Client: The target is a response regulatory domain-containing protein from Pseudomonadota, possibly one domain of a longer chain: MKLLLAEDDLRNRDMLSRRLRRRGLDVIEAVDGLEAVSAAQQSSPDIILMDLAMPNMNGWDAIERIRSHDVSTPIIVLTAHSLNGERARALSLGAQAYLTKPVDFDALLDTLEKLANP
The starting binder is a nanobody of 126 residues: QVQLQESGGGLVQAGGSLRLSCAASGNLFSLVIVGWYRQAPGKERELVASITSDGKTNYADSVKGRFTISRDNAKNTVYLQMNSLKPEDTAVYYCAALSKSAGVDSDDLFGLKLYWGQGTQVTVSS

A model of the two together, with the target as the first chain:
Amino acid sequence: MKLLLAEDDLRNRDMLSRRLRRRGLDVIEAVDGLEAVSAAQQSSPDIILMDLAMPNMNGWDAIERIRSHDVSTPIIVLTAHSLNGERARALSLGAQAYLTKPVDFDALLDTLEKLANP
Amino acid sequence: QVQLQESGGGLVQAGGSLRLSCAASGNLFSLVIVGWYRQAPGKERELVASITSDGKTNYADSVKGRFTISRDNAKNTVYLQMNSLKPEDTAVYYCAALSKSAGVDSDDLFGLKLYWGQGTQVTVSS
Repeated sequence: MKLLLAEDDLRNRDMLSRRLRRRGLDVIEAVDGLEAVSAAQQSSPDIILMDLAMPNMNGWDAIERIRSHDVSTPIIVLTAHSLNGERARALSLGAQAYLTKPVDFDALLDTLEKLANP
Repeated sequence: QVQLQESGGGLVQAGGSLRLSCAASGNLFSLVIVGWYRQAPGKERELVASITSDGKTNYADSVKGRFTISRDNAKNTVYLQMNSLKPEDTAVYYCAALSKSAGVDSDDLFGLKLYWGQGTQVTVSS
């Protein structure tokens, strides 16, 4: 399984990538929304983990751009906290899941399993 | 369950036009994004055009200016108008929809599912 992880915080990105790779997952990293859009197109990931607050292009704009070329790849939104309307917005842009940070790794693995085996 | 049915394919001379239809039926209450994909023999399936529930459209560079996607919400139907057809446009065209299902929405998971039509053949002869 190939995952795209878009996360601008080095510590969070390294921690998640290392834990995911230990579980045998192939992780492609992006540090901002522009890299995420490019990597989604070039690498054809099976699932995308998308942080919302990123520099250069935020996660919202990145999701919209990815969906303009791909309506099928599952997208999981990662966010620091749930704000009013964020769940509805994520749904309207075609995200399949919404997880809060700090990421509960067991919940992440469960979500990945459910999205990989619908 | 959502069911998608494509129609309007066929054989056409280069320079001609076709209009594809994708009719959605079943337990459908939200089409978030609808897309037309195509797959030519020996090639990967590619997204040709898409339209969101609020009418925002996008097109592959290879069809921009020639193809137009539109939707009729009252009929739950999405159209692909294909003008100035070329032999390179020959493919099976598939409708795909990312749609809310009647499933349970939870704290971590939305009930969005991807549905595919059966495909319709478009053949453009020179």
Which part of the target does it sit on, and what holds it there?

Consultant: Numbering here runs sequentially along each chain, so binder positions don't follow an antibody scheme. The modelled site combines helix residues (E64, R67, S68, H69, R87, A90, L91, S92, K114, L115), strand residues (A97, Y98, L99) and loop residues (V71, S72, G94, A95, Q96) of the target. It is a mostly nonpolar surface with charged residues around it.

In the binder, CDR1 brings V32 against target S92, and I33 against target R67 and V71. CDR2 brings K56, which forms a salt bridge with target E64, and N58, which bonds to the backbone of target S68. CDR3 does much of the rest: L98 rests on R67 and G94, F110 covers a broad patch from R87 to Y98, and L112 meets L91, G94 and Q96. Framework residues Y37 and L47 add contacts with V71 and H69.

Both the structures and the effects on binding discussed here are computed; no experiment has tested any of them. Each step tries a change on the best design so far.

Client: Start with CDR1. What happens with I to F at position 33, swapping a branched aliphatic side chain for a larger aromatic one?

Consultant: It is predicted to bind far worse, so I33 stays. I33 packs against target R67 and V71, while the model can't place F33 with any confidence. The added bulk of the aromatic ring may be too much for this spot, though without a reliable pose that is only an inference.

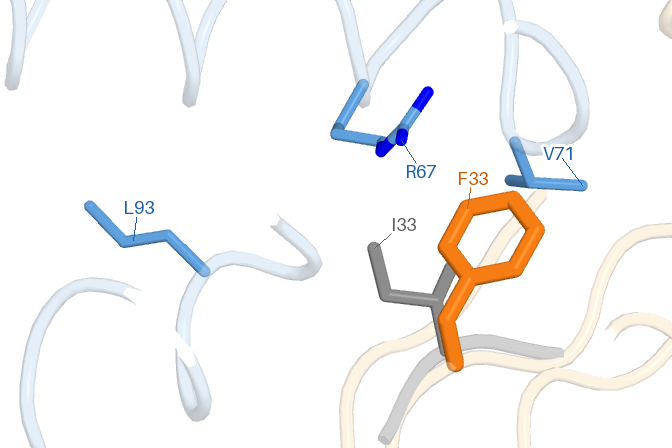
I to F at position 33, laid onto the earlier design's pose, with the old side chain in gray, the new one in orange, and target R67, V71 and L93 in blue. These views use one predicted model apiece and draw its polar contacts as dashes; only those that persist from model to model count as bonds in the text.

Client: Now CDR3: L to T at position 112. That replaces a greasy side chain with a smaller one that carries a hydroxyl.

Consultant: This change is predicted to improve binding, and T112 is carried forward. L112 lies against target L91, G94 and Q96; T112 instead makes a hydrogen bond to the backbone of A95. Nearby, binder L47 and L98 both gain contact with target V71, while D108 loses its contacts with Y98 and L99, and F110 its contact with A90. The gain may come from a small polar group suiting this spot, but the surrounding shifts could contribute too.

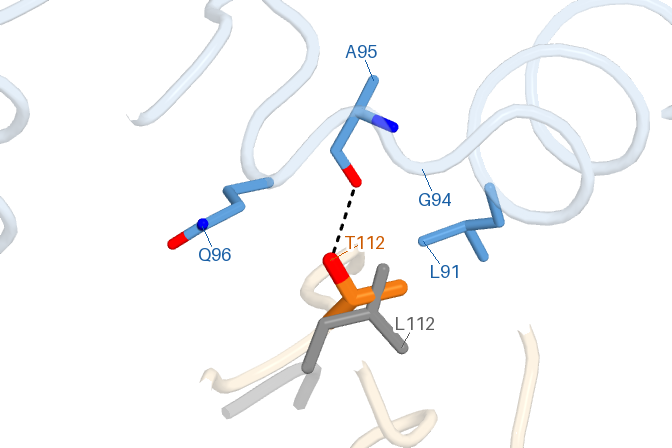
L to T at position 112, shown with target L91, G94, A95 and Q96.

Client: In CDR2, what does S to N at position 53 do? Both are polar, but N is larger.

Consultant: Binding is predicted to be about the same, and S53 stays. Neither side chain holds a steady contact with the target, which fits the flat result. Two small differences appear in CDR3, where L109 touches target L99 and the backbone of F110 bonds to R87, but they bring no predicted benefit.

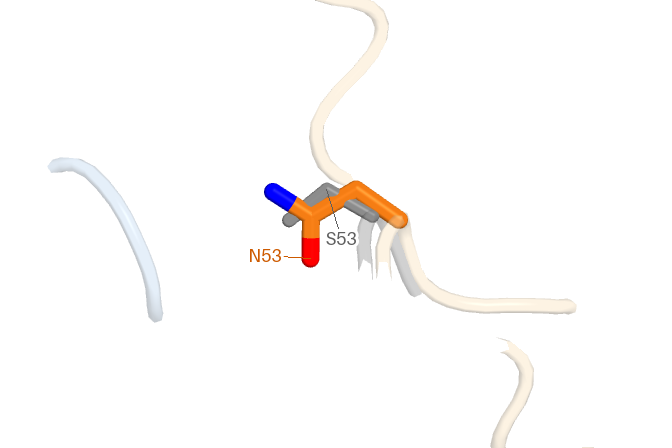
S to N at position 53, where no target residue is close enough to be drawn.

Client: Back to position 33, this time I to L. The two side chains have the same atoms, branched differently.

Consultant: The L33 version is predicted to bind worse, so I33 remains. The listed contacts don't explain it: both side chains pack on target R67 and V71. The different branching may fill the space less well, but that is a guess from shape alone.

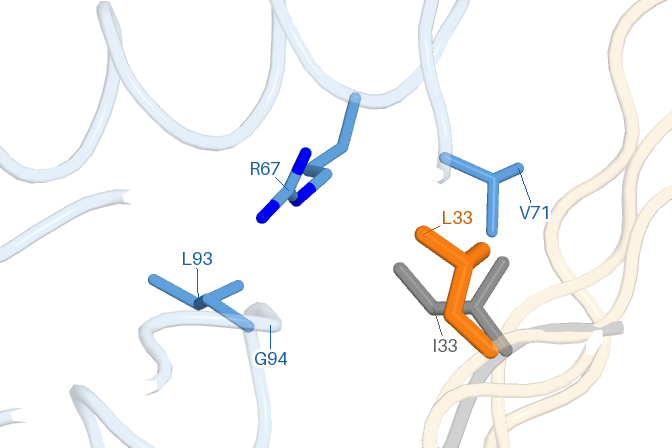
I to L at position 33, shown with target R67, V71, L93 and G94.

Client: And I to H at position 33, which puts a polar ring there?

Consultant: That is predicted to impair binding as well, and I33 is kept. H33 still reaches target R67 and V71, but binder L47 loses its contact with V71. A likely factor is that a polar ring suits this largely nonpolar contact less well than an aliphatic chain does.

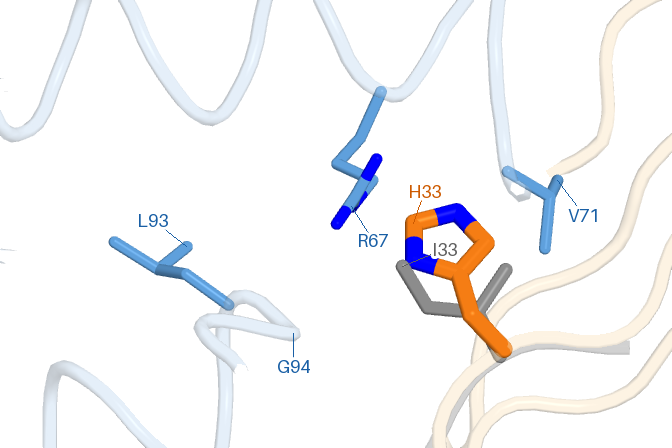
I to H at position 33, shown with target R67, V71, L93 and G94.

Client: Next door in CDR1, V to S at position 32. The side chain stays small but becomes polar.

Consultant: Much worse binding is predicted, so V32 stays. V32 packs on target S92, and the model offers no dependable position for S32. Losing the nonpolar surface of V is a plausible cause.

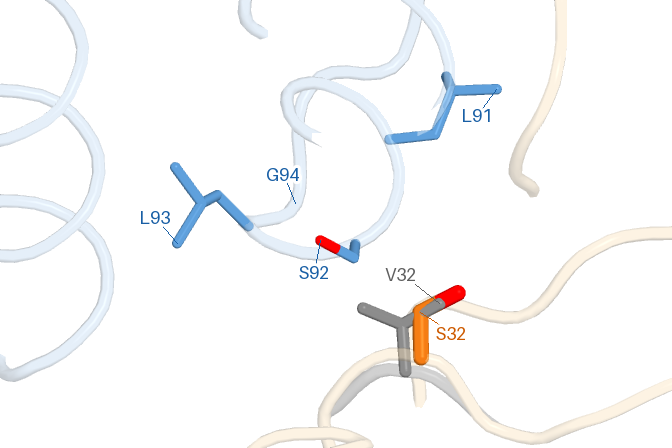
V to S at position 32, shown with target S92, L91, L93 and G94.

Client: What about S to W at position 50 in CDR2, from one of the smallest side chains to the largest?

Consultant: The W50 version is predicted to bind far worse, and S50 is retained. S50 only grazes target R67, S68 and V71, so it contributes little contact of its own. No trustworthy pose emerges for W50. The probable problem is size: a large ring system has to fit where a small side chain sits close to the target.

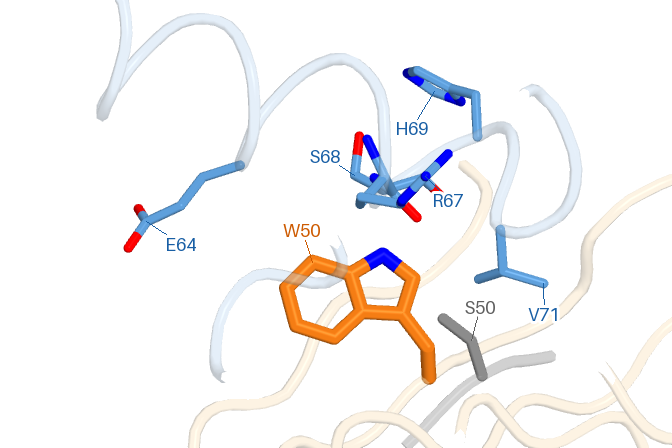
S to W at position 50, shown with target E64, R67, S68, H69 and V71.

Client: In CDR3, L to A at position 109 trims a side chain back to a single methyl group. How does that fare?

Consultant: It is predicted to bind about as well as the best design so far, and L109 stays. In that design L109 has no steady contact with the target, so shortening it gives up little. A109 does pair backbone to backbone with target Y98, yet this brings no predicted gain.

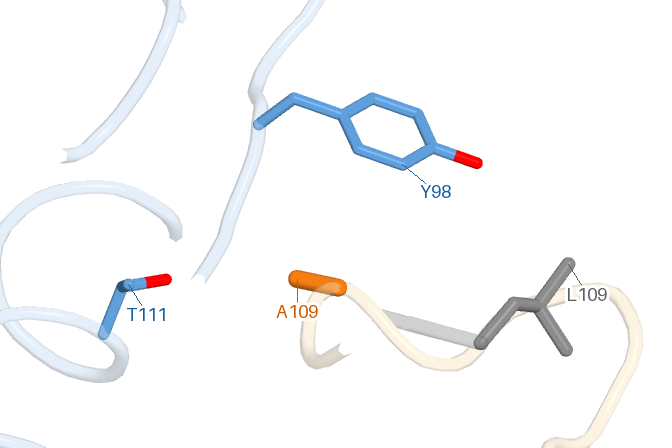
L to A at position 109, with the old binder laid onto the new pose, shown with target Y98 and T111.

Client: Then K to H at position 56 in CDR2, replacing a long, positively charged chain with a shorter ring that is often neutral.

Consultant: Binding is predicted to be worse, so K56 is kept. K56 forms a salt bridge with target E64, whereas H56 has no steady contact with the target. Losing that pairing of opposite charges is the likely reason.

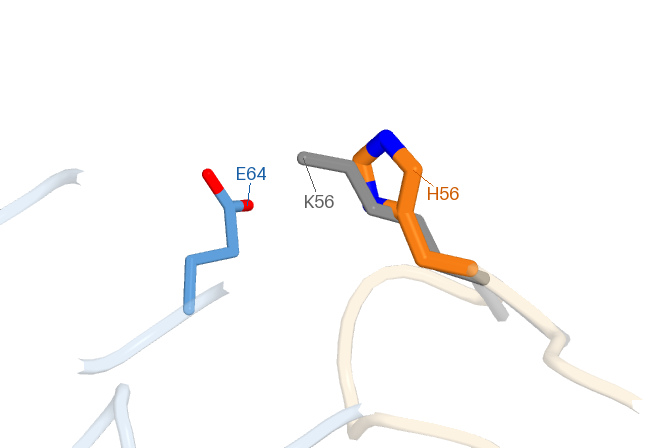
K to H at position 56, shown with target E64.

Client: Position 98, near the start of CDR3: L to S. What is the effect of replacing a greasy side chain with a small polar one?

Consultant: This one is predicted to impair binding severely, and L98 stays. L98 packs on target R67, V71 and G94, and S98 can't be placed reliably. S has much less nonpolar surface to offer here, which probably accounts for at least part of the drop.

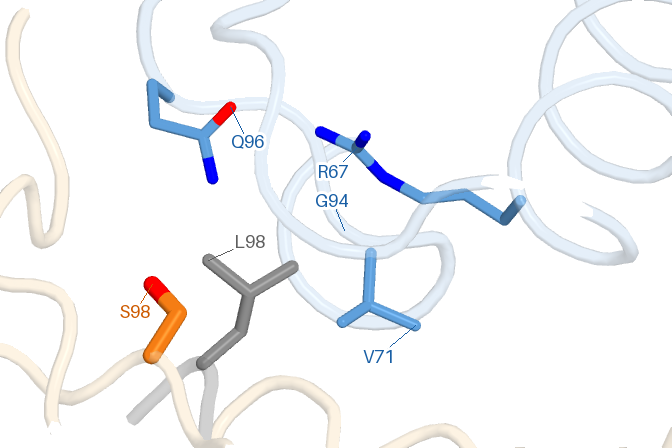
L to S at position 98, shown with target R67, V71, G94 and Q96.

Client: Return to position 112, now T to D. The side chain is similar in size but negatively charged.

Consultant: D112 is predicted to bind far worse, so T112 holds its place. T112 bonds to the backbone of target A95, but the model reaches no settled pose for D112. Since the sizes are close, the negative charge is the more likely culprit.

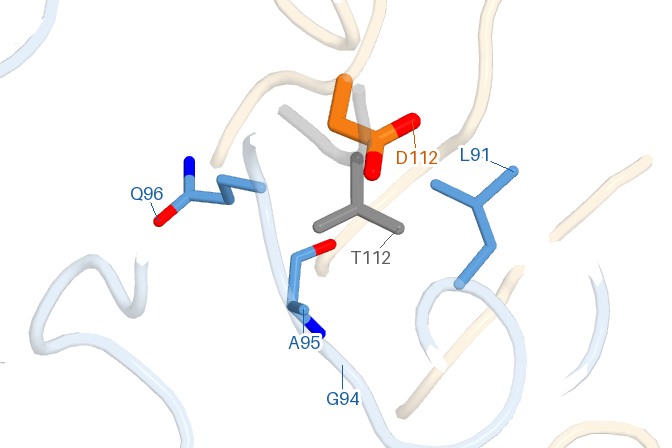
T to D at position 112, shown with target L91, G94, A95 and Q96.

Client: Just before it is a glycine. What does G to I at position 111 do, adding a branched aliphatic side chain where there was none?

Consultant: It is predicted to bind better, and I111 joins T112 in the best design so far. G111 comes only marginally near target L91 and Q96. I111 packs on R87, A90, L91, A95 and Q96, and its backbone pairs with that of Q96. Elsewhere in the binder, Y37 bonds to target S72, the backbone of D108 bonds to R87, and L109 touches L99. The new nonpolar surface over A90 and L91 is a reasonable explanation, perhaps helped by those other contacts.

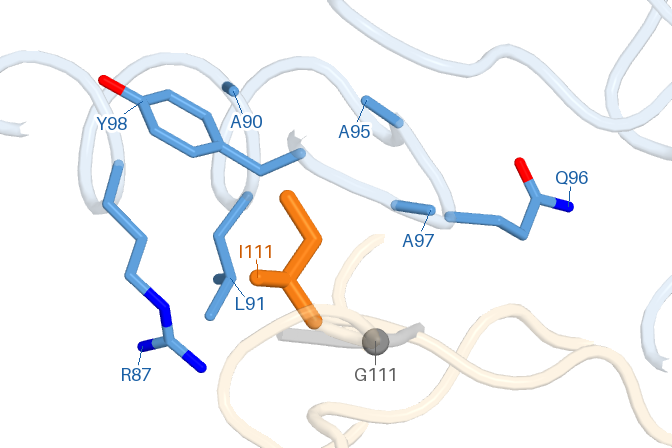
G to I at position 111, shown with target R87, A90, L91, A95, Q96, A97 and Y98.

Client: With that in place, consider V to F at position 32, which stays nonpolar but gets much larger.

Consultant: Far worse binding is predicted, and V32 remains. V32 now packs on target L91 and S92, while F32 has no pose the model can stand behind. F is as greasy as the spot seems to like, so excess size is the likelier fault.

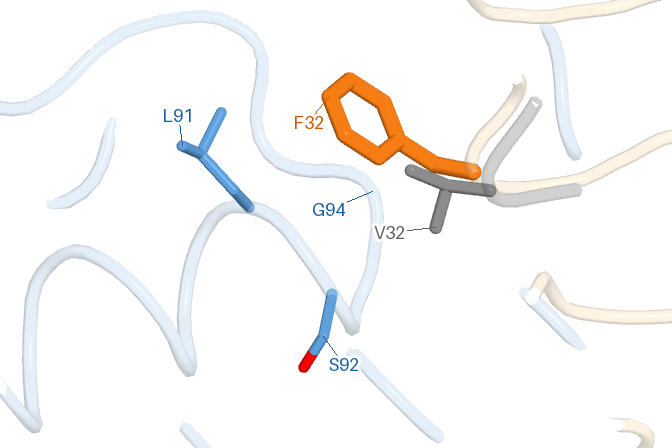
V to F at position 32, shown with target L91, S92 and G94.

Client: And V to W at position 32, larger again?

Consultant: W32 is also predicted to bind far worse, so V32 is still kept. Its contacts with target L91 and S92 have no dependable replacement in the model. As with F, bulk is the probable obstacle.

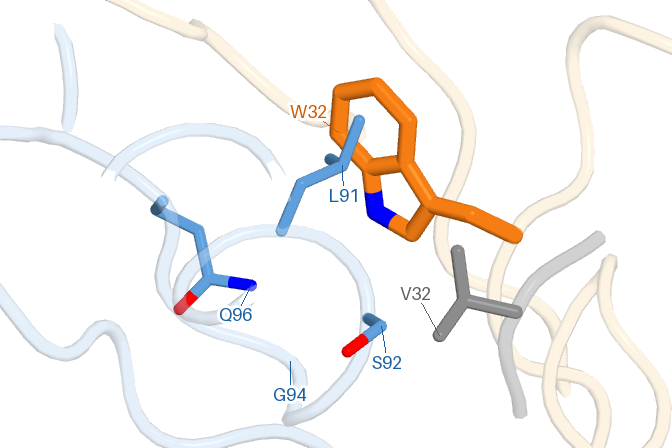
V to W at position 32, shown with target L91, S92, G94 and Q96.

Client: Position 109 again, with L to R: a long, positively charged side chain in place of a greasy one.

Consultant: That change is predicted to improve binding, and R109 is carried forward. L109 pairs backbone to backbone with target Y98 and packs on L99, and R109 keeps both contacts. It adds a salt bridge with D110, a hydrogen bond to T111 and another to the backbone of A107. It also lies near K114, which has the same charge, an apparent drawback. The attraction to D110 probably outweighs it. I111 also gains contact with target A97 and Y98.

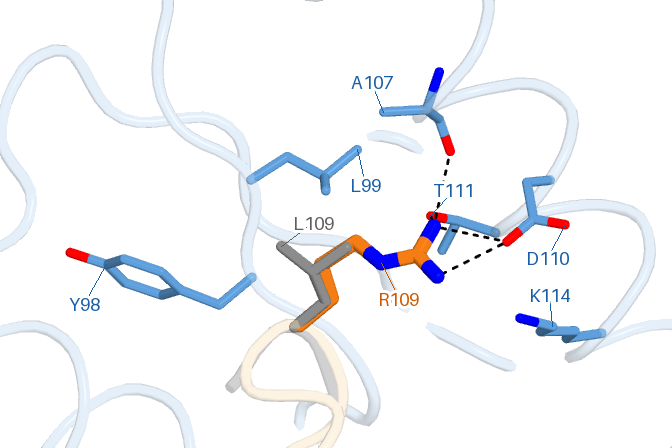
L to R at position 109, shown with target Y98, L99, A107, D110, T111 and K114.

Client: Where does that leave the design overall?

Consultant: The best design overall carries three changes from the start, all in CDR3: L to R at position 109, G to I at 111 and L to T at 112. It is predicted to bind far better than the starting nanobody, with a confidently modelled interface. Its sequence is: QVQLQESGGGLVQAGGSLRLSCAASGNLFSLVIVGWYRQAPGKERELVASITSDGKTNYADSVKGRFTISRDNAKNTVYLQMNSLKPEDTAVYYCAALSKSAGVDSDDRFITKLYWGQGTQVTVSS

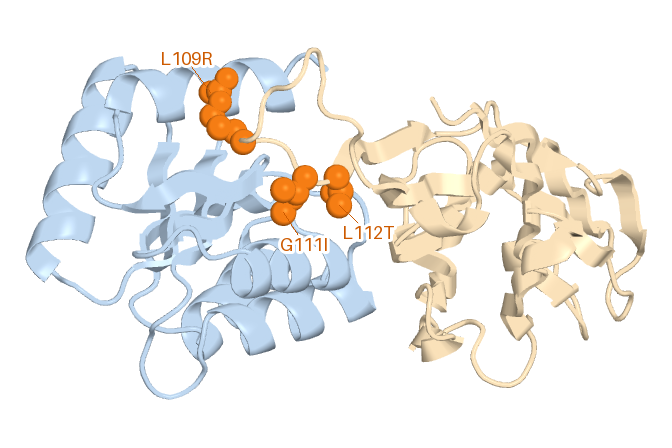
The whole final complex, with the target in pale blue, the binder in pale orange, and the side chains that differ from the start (R109, I111 and T112) as orange spheres.

Client: What does this target want from a binder, then?

Consultant: The predictions favor a snug nonpolar core with well-placed charges around it. At position 32 they favor a small nonpolar side chain: V is preferred to polar S and to bulky F and W. At 33 they favor I, with L and H worse and F far worse, so both shape and polarity seem to matter beside target R67 and V71. Position 98 favors L over S against R67, V71 and G94.

In CDR3, I at 111 covers target R87, A90 and L91 in a way G cannot. At 112, small, neutral, polar T is favored over greasy L, and negatively charged D is best avoided.

For charge, K at 56 suits target E64, and R at 109 suits D110. Trimming 109 to A changes little, although that was tried before I111 was present, so the gain there seems to depend on what R adds.

Position 50 favors staying small, since W is predicted to be very damaging. Position 53 looks tolerant, at least of N. Other contacts, such as those of Y37, N58 and F110, are part of the modelled interface, but no change tests them, so their importance remains open.